The target is a tail assembly chaperone from Acetobacteraceae, and the binder is a 74-residue miniprotein. The site is a largely helical surface with neighbouring loops, where charged side chains mix with aromatic and aliphatic ones. Nothing here is measured at the bench: every structure and every effect on binding is a model's prediction.

Target sequence: MADIASFRRNVDAAKAGVIVTTGPEWDNMKLRVRPQNEAFDDALARAKSDLVRQARSEGRLKPREGYEQLPISERQALGNRVCLEQLFVEPVEVTMGGVPVTAAQYRELAQTAEFADLMDAVWAAVEIATSQRRVQVETAKGNSSPPSNDTSNGAALPA

Starting binder: MSPDHRERIKAAFLRLFLVRARSFEAELRRRGYDTSEFEEHYPEWFDEFYAENGSGLPNLLEFLRAKARRLLAR

The two are predicted to dock like this:
């Protein structure tokens, strides 16, 4: 008898996020983040398209130029903003000068040059969370499946 | 930030990159691709990725696919 519970997506982690310890490089700061997901991928794609359209209208890109011709700093800032909007939930037990840091404060600080380390911490936490989900999926597949065309782990190559 | 701190951050991202790259390699191997030469390229791939992207990892999968496509086409 097959039990389909093993196929259940972890909806709670996708919505509420997971707490991740970032590592000694960030004093083991804890952040609540969501693993990278389709909503993030879609939001990033839309943001890239909007930025290109805006840059063309302002004369910063030629009509045939695309996202890759924008300055690296602009592309990084866009990715950071979308990550904070879609994947960052809140700091966990984080203080500044003894005062708890709110999610809104963290998002604002992380987008400044002075606190770029806070943005790096978010990206690291997101990757840790994403990799933990991928290990869970790969373990289930490795126990039961022959090779497949499933691209959810990103391994498929287009023909 | 200090140069030493920046290098610790880069090292942290290298560790995360390697976890993702090895997971990607394992999946390709399960699908029957010859991935035997992948690991020797990971330091070079990371340096290239990091120079273009810094700490932002949203393009990592697309990057790995492009690199794999090139190696497997040889």
């Amino acid at each position: 008898m097959a039990d389909i519970a093993s196929f259940r997506r972890n909806v709670d982690a996708a919505k509420a996020g997971v707490i991740v310890t970032t590592g000694p490089e960030w004093d083991n700061m804890k952040l609540r983040v969501r693993p990278q997901n389709e909503a993030f991928d879609d939001a990033l794609a839309r943001a890239k398209s909007d930025l290109v359209r805006q840059a063309r209208s302002e004369g910063r890109l030629k009509p045939r130029e695309g996202y890759e011709q924008l300055p690296i700093s602009e592309r990084q800032a866009l990715g950071n903003r979308v990550c904070l909007e879609q994947l960052f939930v809140e700091p966990v037990e984080v203080t500044m000068g003894g005062v708890p840091v709110t999610a809104a404060q963290y998002r604002e600080l992380a987008q400044t040059a002075e606190f770029a380390d806070l943005m790096d911490a978010v990206w690291a936490a997101v990757e840790i969370a994403t990799s933990q989900r991928r290990v869970q999926v790969e373990t289930a597949k490795g126990n039961s499946s022959p090779p497949s065309n499933d691209t959810s782990n990103g391994a498929a190559l287009p023909a | 930030m200090s140069p030493d701190h920046r290098e610790r951050i880069k090292a942290a991202f290298l560790r995360l990159f390697l976890v993702r790259a090895r997971s990607f390699e394992a999946e390709l191997r399960r699908r029957g691709y010859d991935t035997s030469e992948f690991e020797e390229h990971y330091p070079e791939w990371f340096d290239e990725f990091y120079a273009e992207n810094g700490s932002g990892l949203p393009n990592l999968l697309e990057f790995l696919r492009a690199k794999a496509r090139r190696l497997l086409a040889r």

Each design modifies the parent sequence, meaning the best one so far, and is compared with it. Substitutions always refer to the binder.

## V19T

How does V19T, in the first helix, affect binding? Predicted binding is essentially unaltered. The valine only grazes target S131, and the similarly sized but polar threonine finds no lasting partner, so there seems little to lose here. The parent sequence stays.

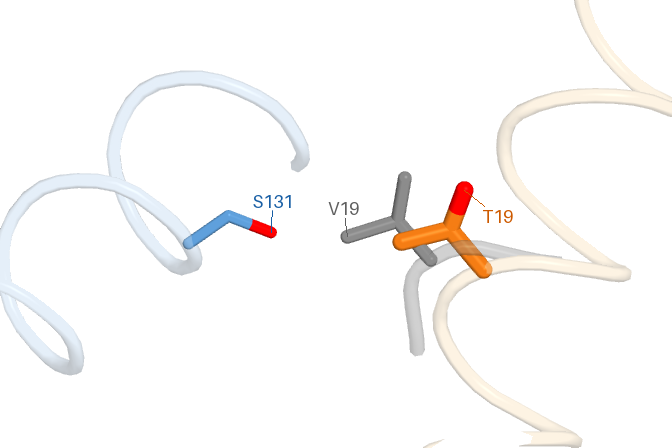
V19T beside target S131, with the old side chain in gray, the new one in orange and target residues in blue. Dashes in these pictures mark polar contacts in a single prediction; the text counts only contacts that most of the models share.

## R31L

Does R31L make this a weaker binder? No, the prediction is for a roughly equivalent one. The arginine, late in the first helix, rests against D150 and A156 in the target's C-terminal tail, whereas leucine just brushes target A155. Binder M1 also loses touch with target D117. These contacts appear dispensable, but with nothing gained, R31 stays.

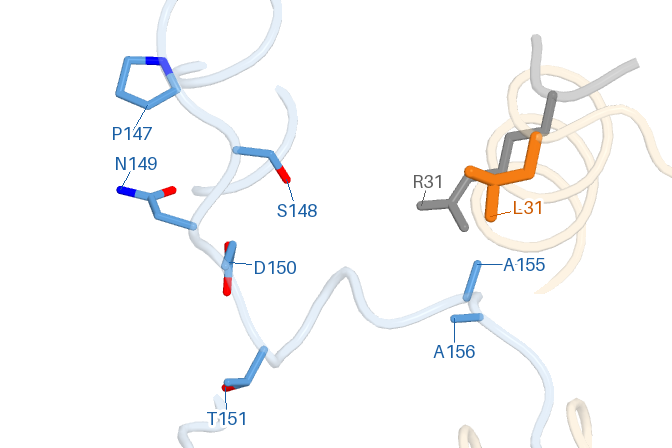
R31L with target residues including D150, A155 and A156.

## F13W

What does F13W do to complex formation? The complex is predicted to be strongly disfavoured. Binder F13 projects from the first helix and nestles among target W26, D120, W123 and A124. With tryptophan, the model cannot place the binder reliably. The likely reason is that the space suits a phenyl ring and is too snug for an indole. F13 is retained.

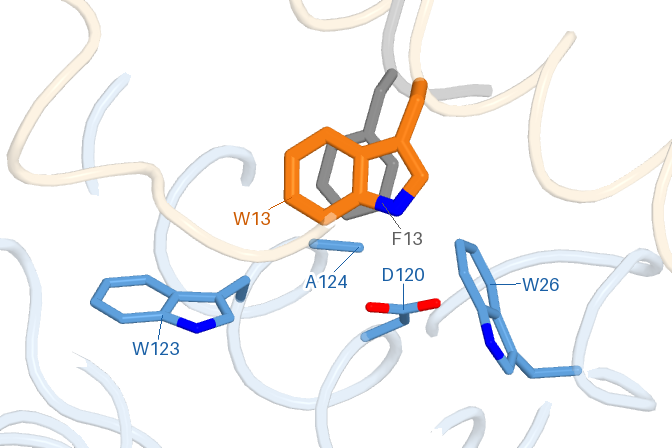
F13W among target W26, D120, W123 and A124.

## F13E/R20M

What effect does F13E/R20M have on binding? Predicted binding suffers badly, and no dependable pose emerges. Glutamate replaces the ring with a negative charge where target D120 and two tryptophans lie, while methionine cannot make the salt bridge that R20 forms with target E127. Either could hurt, and this design does not separate them. Neither is kept.

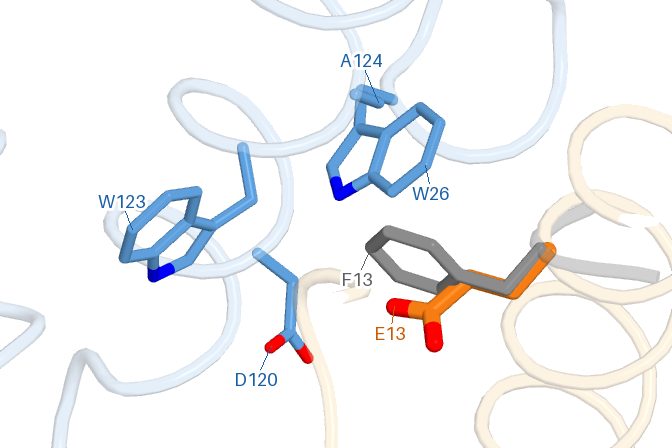
F13E laid onto the parent's pose, with target W26, D120, W123 and A124.

## L57F

Is the binder weaker with L57F? It is predicted to be much stronger, in fact. Position 57 lies in the loop after the second helix, and both leucine and phenylalanine lean on target E127. Elsewhere, binder H5 settles against target D117 as M1 lets go. The broader ring may cover the target's surface better, though the contacts alone do not explain so large a gain. L57F enters the parent sequence.

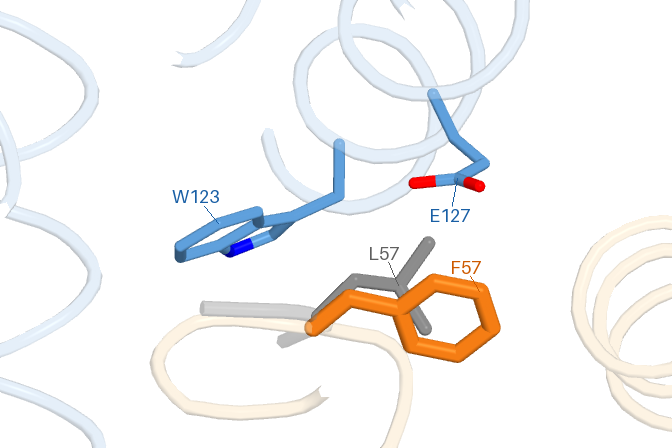
L57F with target W123 and E127.

## R31Y/N53D

How does complex formation respond to R31Y/N53D? It is predicted to be heavily disfavoured, with no trustworthy placement of the binder. In the parent sequence, R31 only skims target A156, and N53, in the second helix, only skims target Q76. Such faint contacts do not account for the loss, and the pair is discarded.

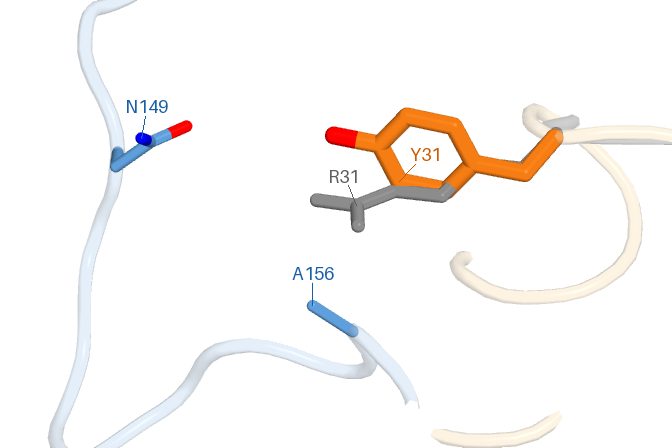
R31Y laid onto the parent's pose, near target N149 and A156.

## F24I/L28W

What happens to binding with F24I/L28W? Predicted binding suffers. In the first helix, F24 and L28 lie against target A155 and L157 respectively, and neither replacement keeps a steady contact. The binder shifts: its E27 gains a salt bridge to target R134, but its R30 loses one to target E138 and its Y33 leaves target L157. Reshaping this hydrophobic face may unsettle the fit against the tail, so both original residues stay.

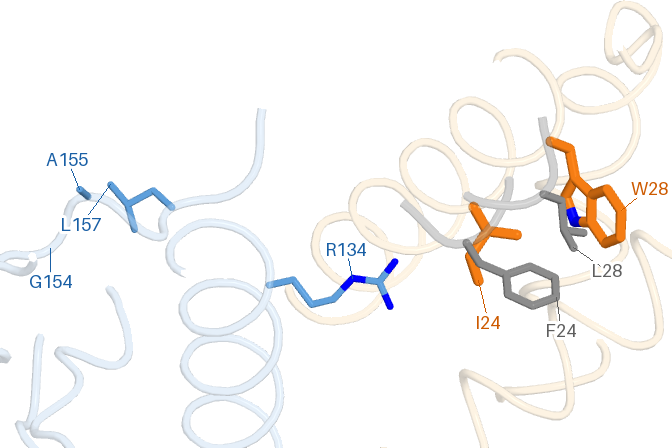
F24I/L28W with target R134, G154, A155 and L157.

## R31Y

Does R31Y alone weaken the binder? It comes out about equivalent in the model. Tyrosine lies more fully against target A156 than arginine does, to no clear benefit, and is not adopted. Since it is tolerated, the loss with R31Y/N53D points to N53D, either by itself or in that combination.

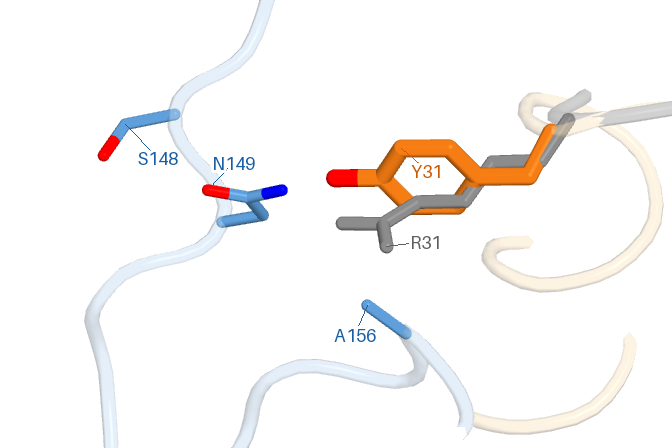
R31Y near target S148, N149 and A156.

## I9L/A12P

What does I9L/A12P mean for complex formation? The complex is predicted to be strongly disfavoured, and the binder's position becomes uncertain. Binder I9 and A12 both sit against target W26, with A12 also meeting target E25. Proline lacks the backbone NH that a helix needs, making it the natural suspect, though I9L is not tested separately. The parent sequence is unchanged.

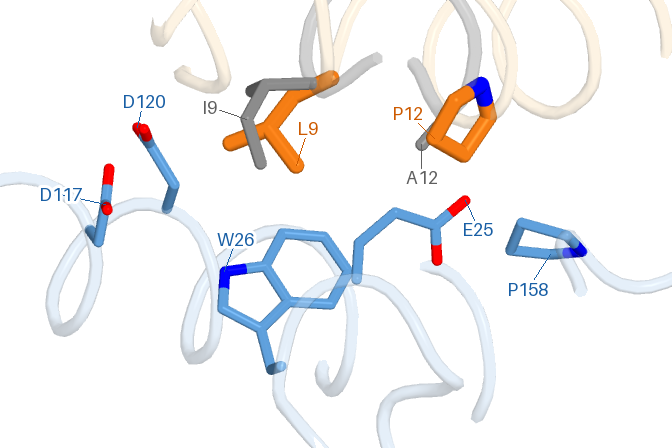
I9L/A12P with target residues including E25, W26, D117 and D120.

## S23E/R31N

How does S23E/R31N affect binding? Predicted binding declines. In the first helix, E23 forms a salt bridge with target R134, which serine hardly reaches, and N31 stays in light contact with the tail. However, the binder loses its R30 bridge to target E138, its H5 packing against target D117 and its P58 backbone hydrogen bond to target Q36. The new charge pair apparently does not cover those costs, and both substitutions are dropped.

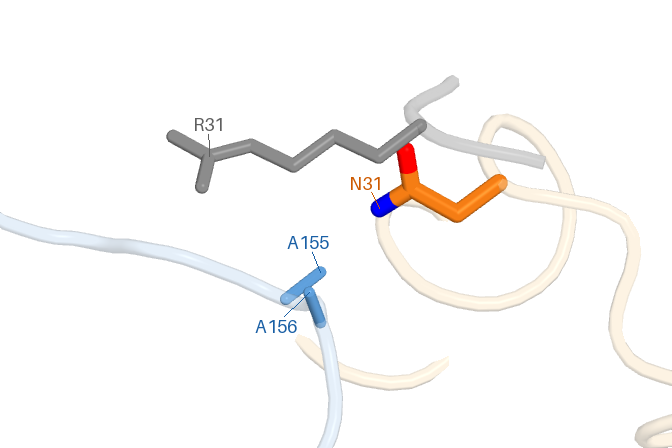
R31N beside target A155 and A156.

## R20S/L28T

Is R20S/L28T a weaker binder? Yes, it is predicted to be weaker. S20 hydrogen bonds to target E127 and S131 in place of the arginine's salt bridge to E127. T28 trades leucine's contact with target L157 for packing and a hydrogen bond at target A155. Small hydroxyl groups may be poor replacements for a charge pair and a hydrophobic contact, though the blame cannot be divided. Neither carries forward.

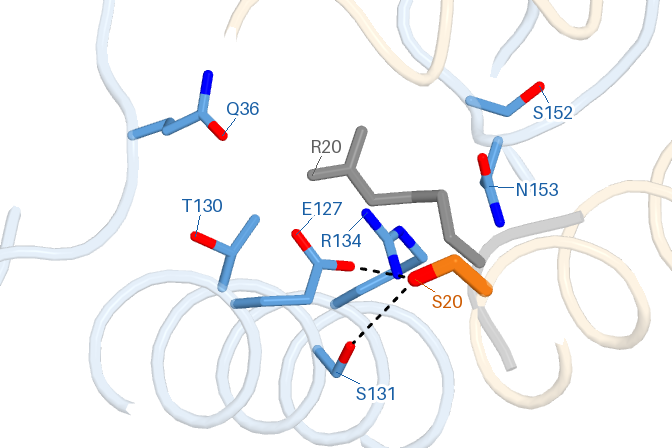
R20S with target residues including E127, T130, S131 and R134.

## G54A

What does G54A do to complex formation? The complex is predicted to be less favoured. Both residues make only glancing contact with target Q76, and binder M1 even regains target D117, so the contacts offer no explanation. The loop may need a backbone shape here that comes more easily to glycine. G54 stays.

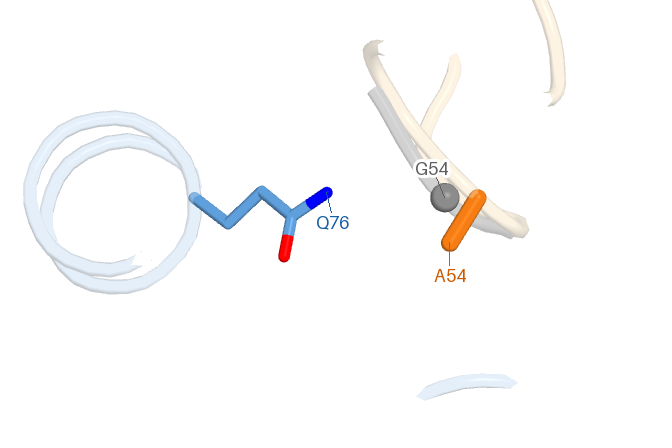
G54A next to target Q76.

## G56D/P58F

What is the effect of G56D/P58F on binding? Predicted binding worsens. In the binder's loop, D56 presses on target W123, which glycine scarcely touches. F58 spreads across target Q36, F40, D41 and L44, but lacks the proline's backbone hydrogen bond to Q36 and its contact with W123. Added bulk or charge may strain the loop despite the wider contact. The pair is set aside.

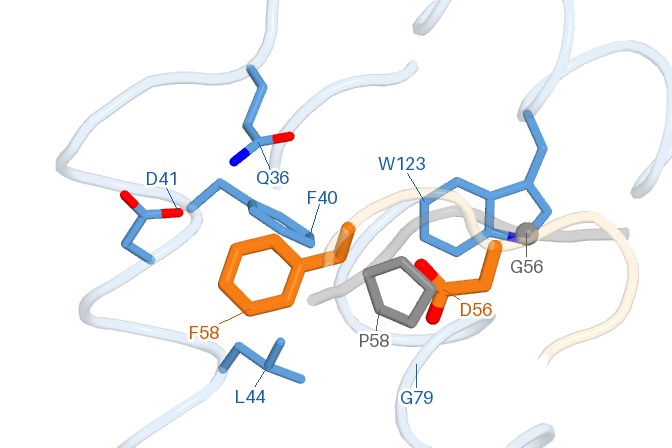
G56D/P58F with target residues including Q36, F40, D41, L44 and W123.

## F57E

Does F57E leave the binder weaker? Yes, far weaker by prediction. Phenylalanine lies against target E127, while glutamate holds no steady contact. The pose moves, and binder H5 loses its packing against target D117. Like charges probably repel here, which fits the order of preference: phenylalanine, then leucine or glutamate well behind. F57 remains.

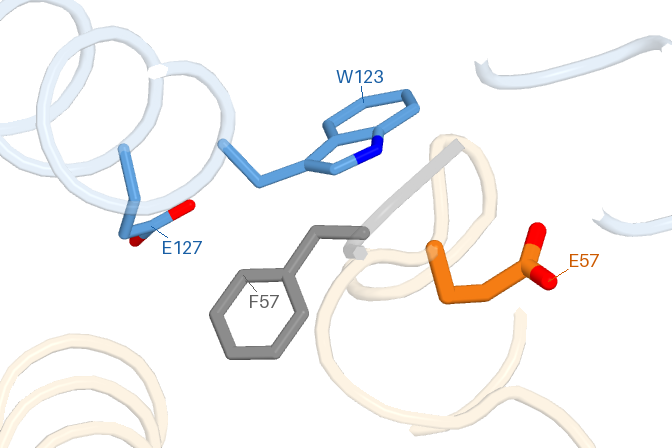
F57E with target W123 and E127.

## I9T/R30D

How does complex formation fare with I9T/R30D? It is predicted to be strongly disfavoured. T9 keeps the isoleucine's contact with target W26 and adds target D120. Further along the first helix, D30 loses the arginine's salt bridge to target E138 and finds no replacement. The charge reversal is a plausible cause, although this design alone cannot show that. Neither substitution is kept.

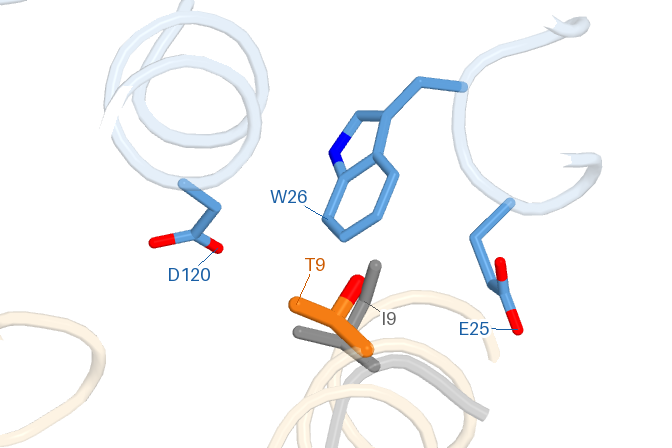
I9T near target E25, W26 and D120.

## P58G/N59D

What does P58G/N59D do to binding? Predicted binding improves greatly. G58 preserves the backbone hydrogen bond to target Q36 and gives up the proline's contact with target W123, which binder S55 now rests against. D59 turns a hydrogen bond to target K48 into a salt bridge. A more pliable loop and a complementary charge could both contribute, and their shares are unknown. Both join L57F in the parent sequence.

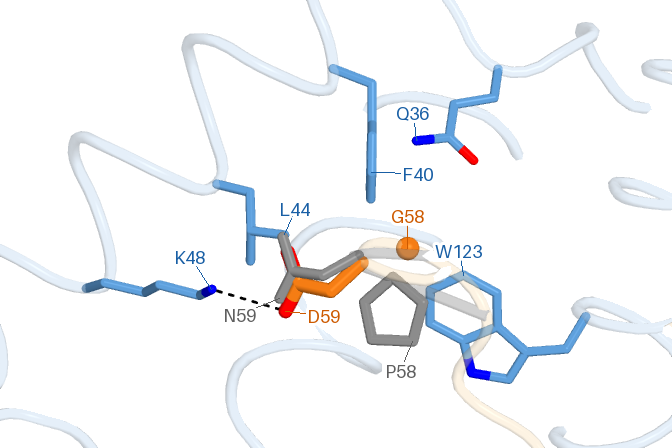
P58G/N59D with target Q36, F40, L44, K48 and W123.

## I9T

Does I9T by itself weaken the binder? No, the modelled binding is about the same. The smaller threonine only brushes target W26 and D120, so the isoleucine's closer packing against W26 seems to add little. This points to R30D in the I9T/R30D loss, with the caveat that the parent sequence has since changed. I9 stays.

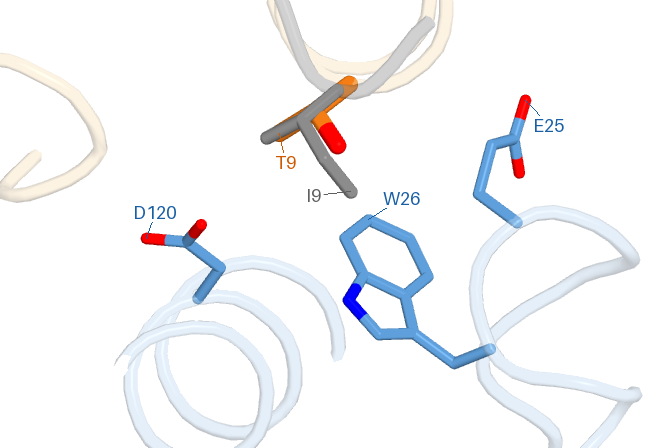
I9T beside target E25, W26 and D120.

## H5N/L16N

What does H5N/L16N mean for complex formation? The complex is predicted to be heavily disfavoured, and the model finds no convincing arrangement. In the first helix, H5 hydrogen bonds to target D117, and L16 fits against target A124 and E127. Asparagine might fall short of the first partner or be too polar for the second patch, and it is also a poor helix former. The causes cannot be separated, and both originals stay.

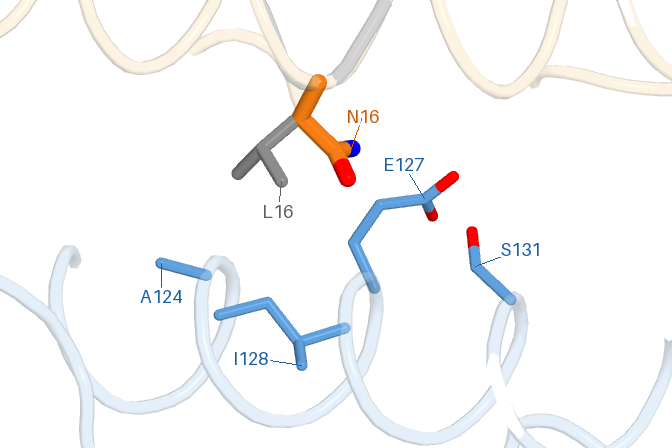
L16N laid onto the parent's pose, with target A124, E127, I128 and S131.

## E52H

How does E52H affect binding? Predicted binding is about unaltered. E52, in the second helix, forms a salt bridge with target R75 but also sits near the like-charged target E68. Histidine gives up both, making only light contact with target I72, R75 and Q76. The lost attraction and lost repulsion may cancel, and E52 is retained.

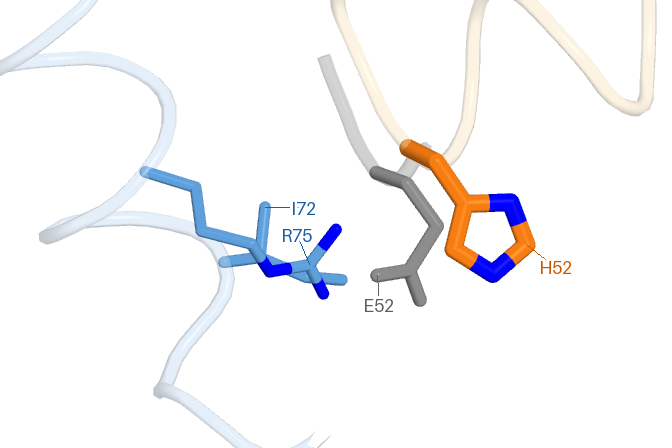
E52H near target I72 and R75.

## What this target wants

The best design is L57F/P58G/N59D, which has a confidently modelled interface and is predicted to bind far better than the starting sequence.

Final binder: MSPDHRERIKAAFLRLFLVRARSFEAELRRRGYDTSEFEEHYPEWFDEFYAENGSGFGDLLEFLRAKARRLLAR

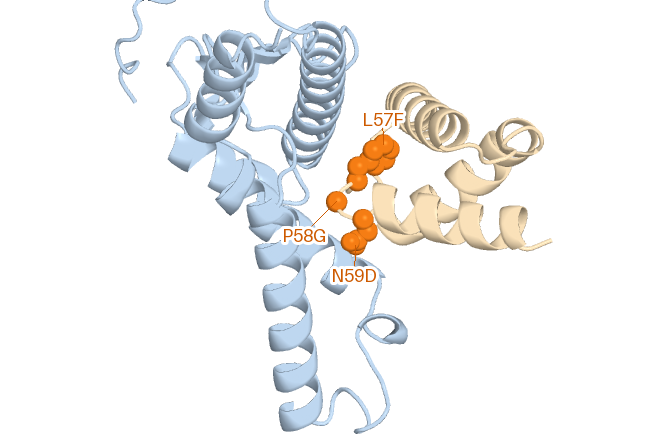
The final complex, with the target in pale blue, the binder in pale orange and the side chains that differ from the start as orange spheres.

Along the binder's first helix, the predictions favour phenylalanine at 13, among target W26, D120, W123 and A124. They also support keeping A12 against target W26, hydrophobic L16 against target A124, H5 bonded to target D117 and positive R20 paired with target E127. The same goes for F24, L28 and R30, although the evidence for all these supporting positions comes from paired substitutions.

In the loop, the predictions favour glycine at 54, an aromatic ring at 57 against target E127, and the combination of G58, bonded through its backbone to target Q36, with acidic D59 facing target K48. Binder positions 9, 19, 31 and 52 tolerate the single substitutions tried.

The clearest things to avoid are a larger ring at 13 and a negative charge at 57. With less certainty, the predictions also argue against proline at 12, aspartate at 30 or 53, and added bulk at 56 and 58. Extra contacts alone do not make a better predicted binder for this target.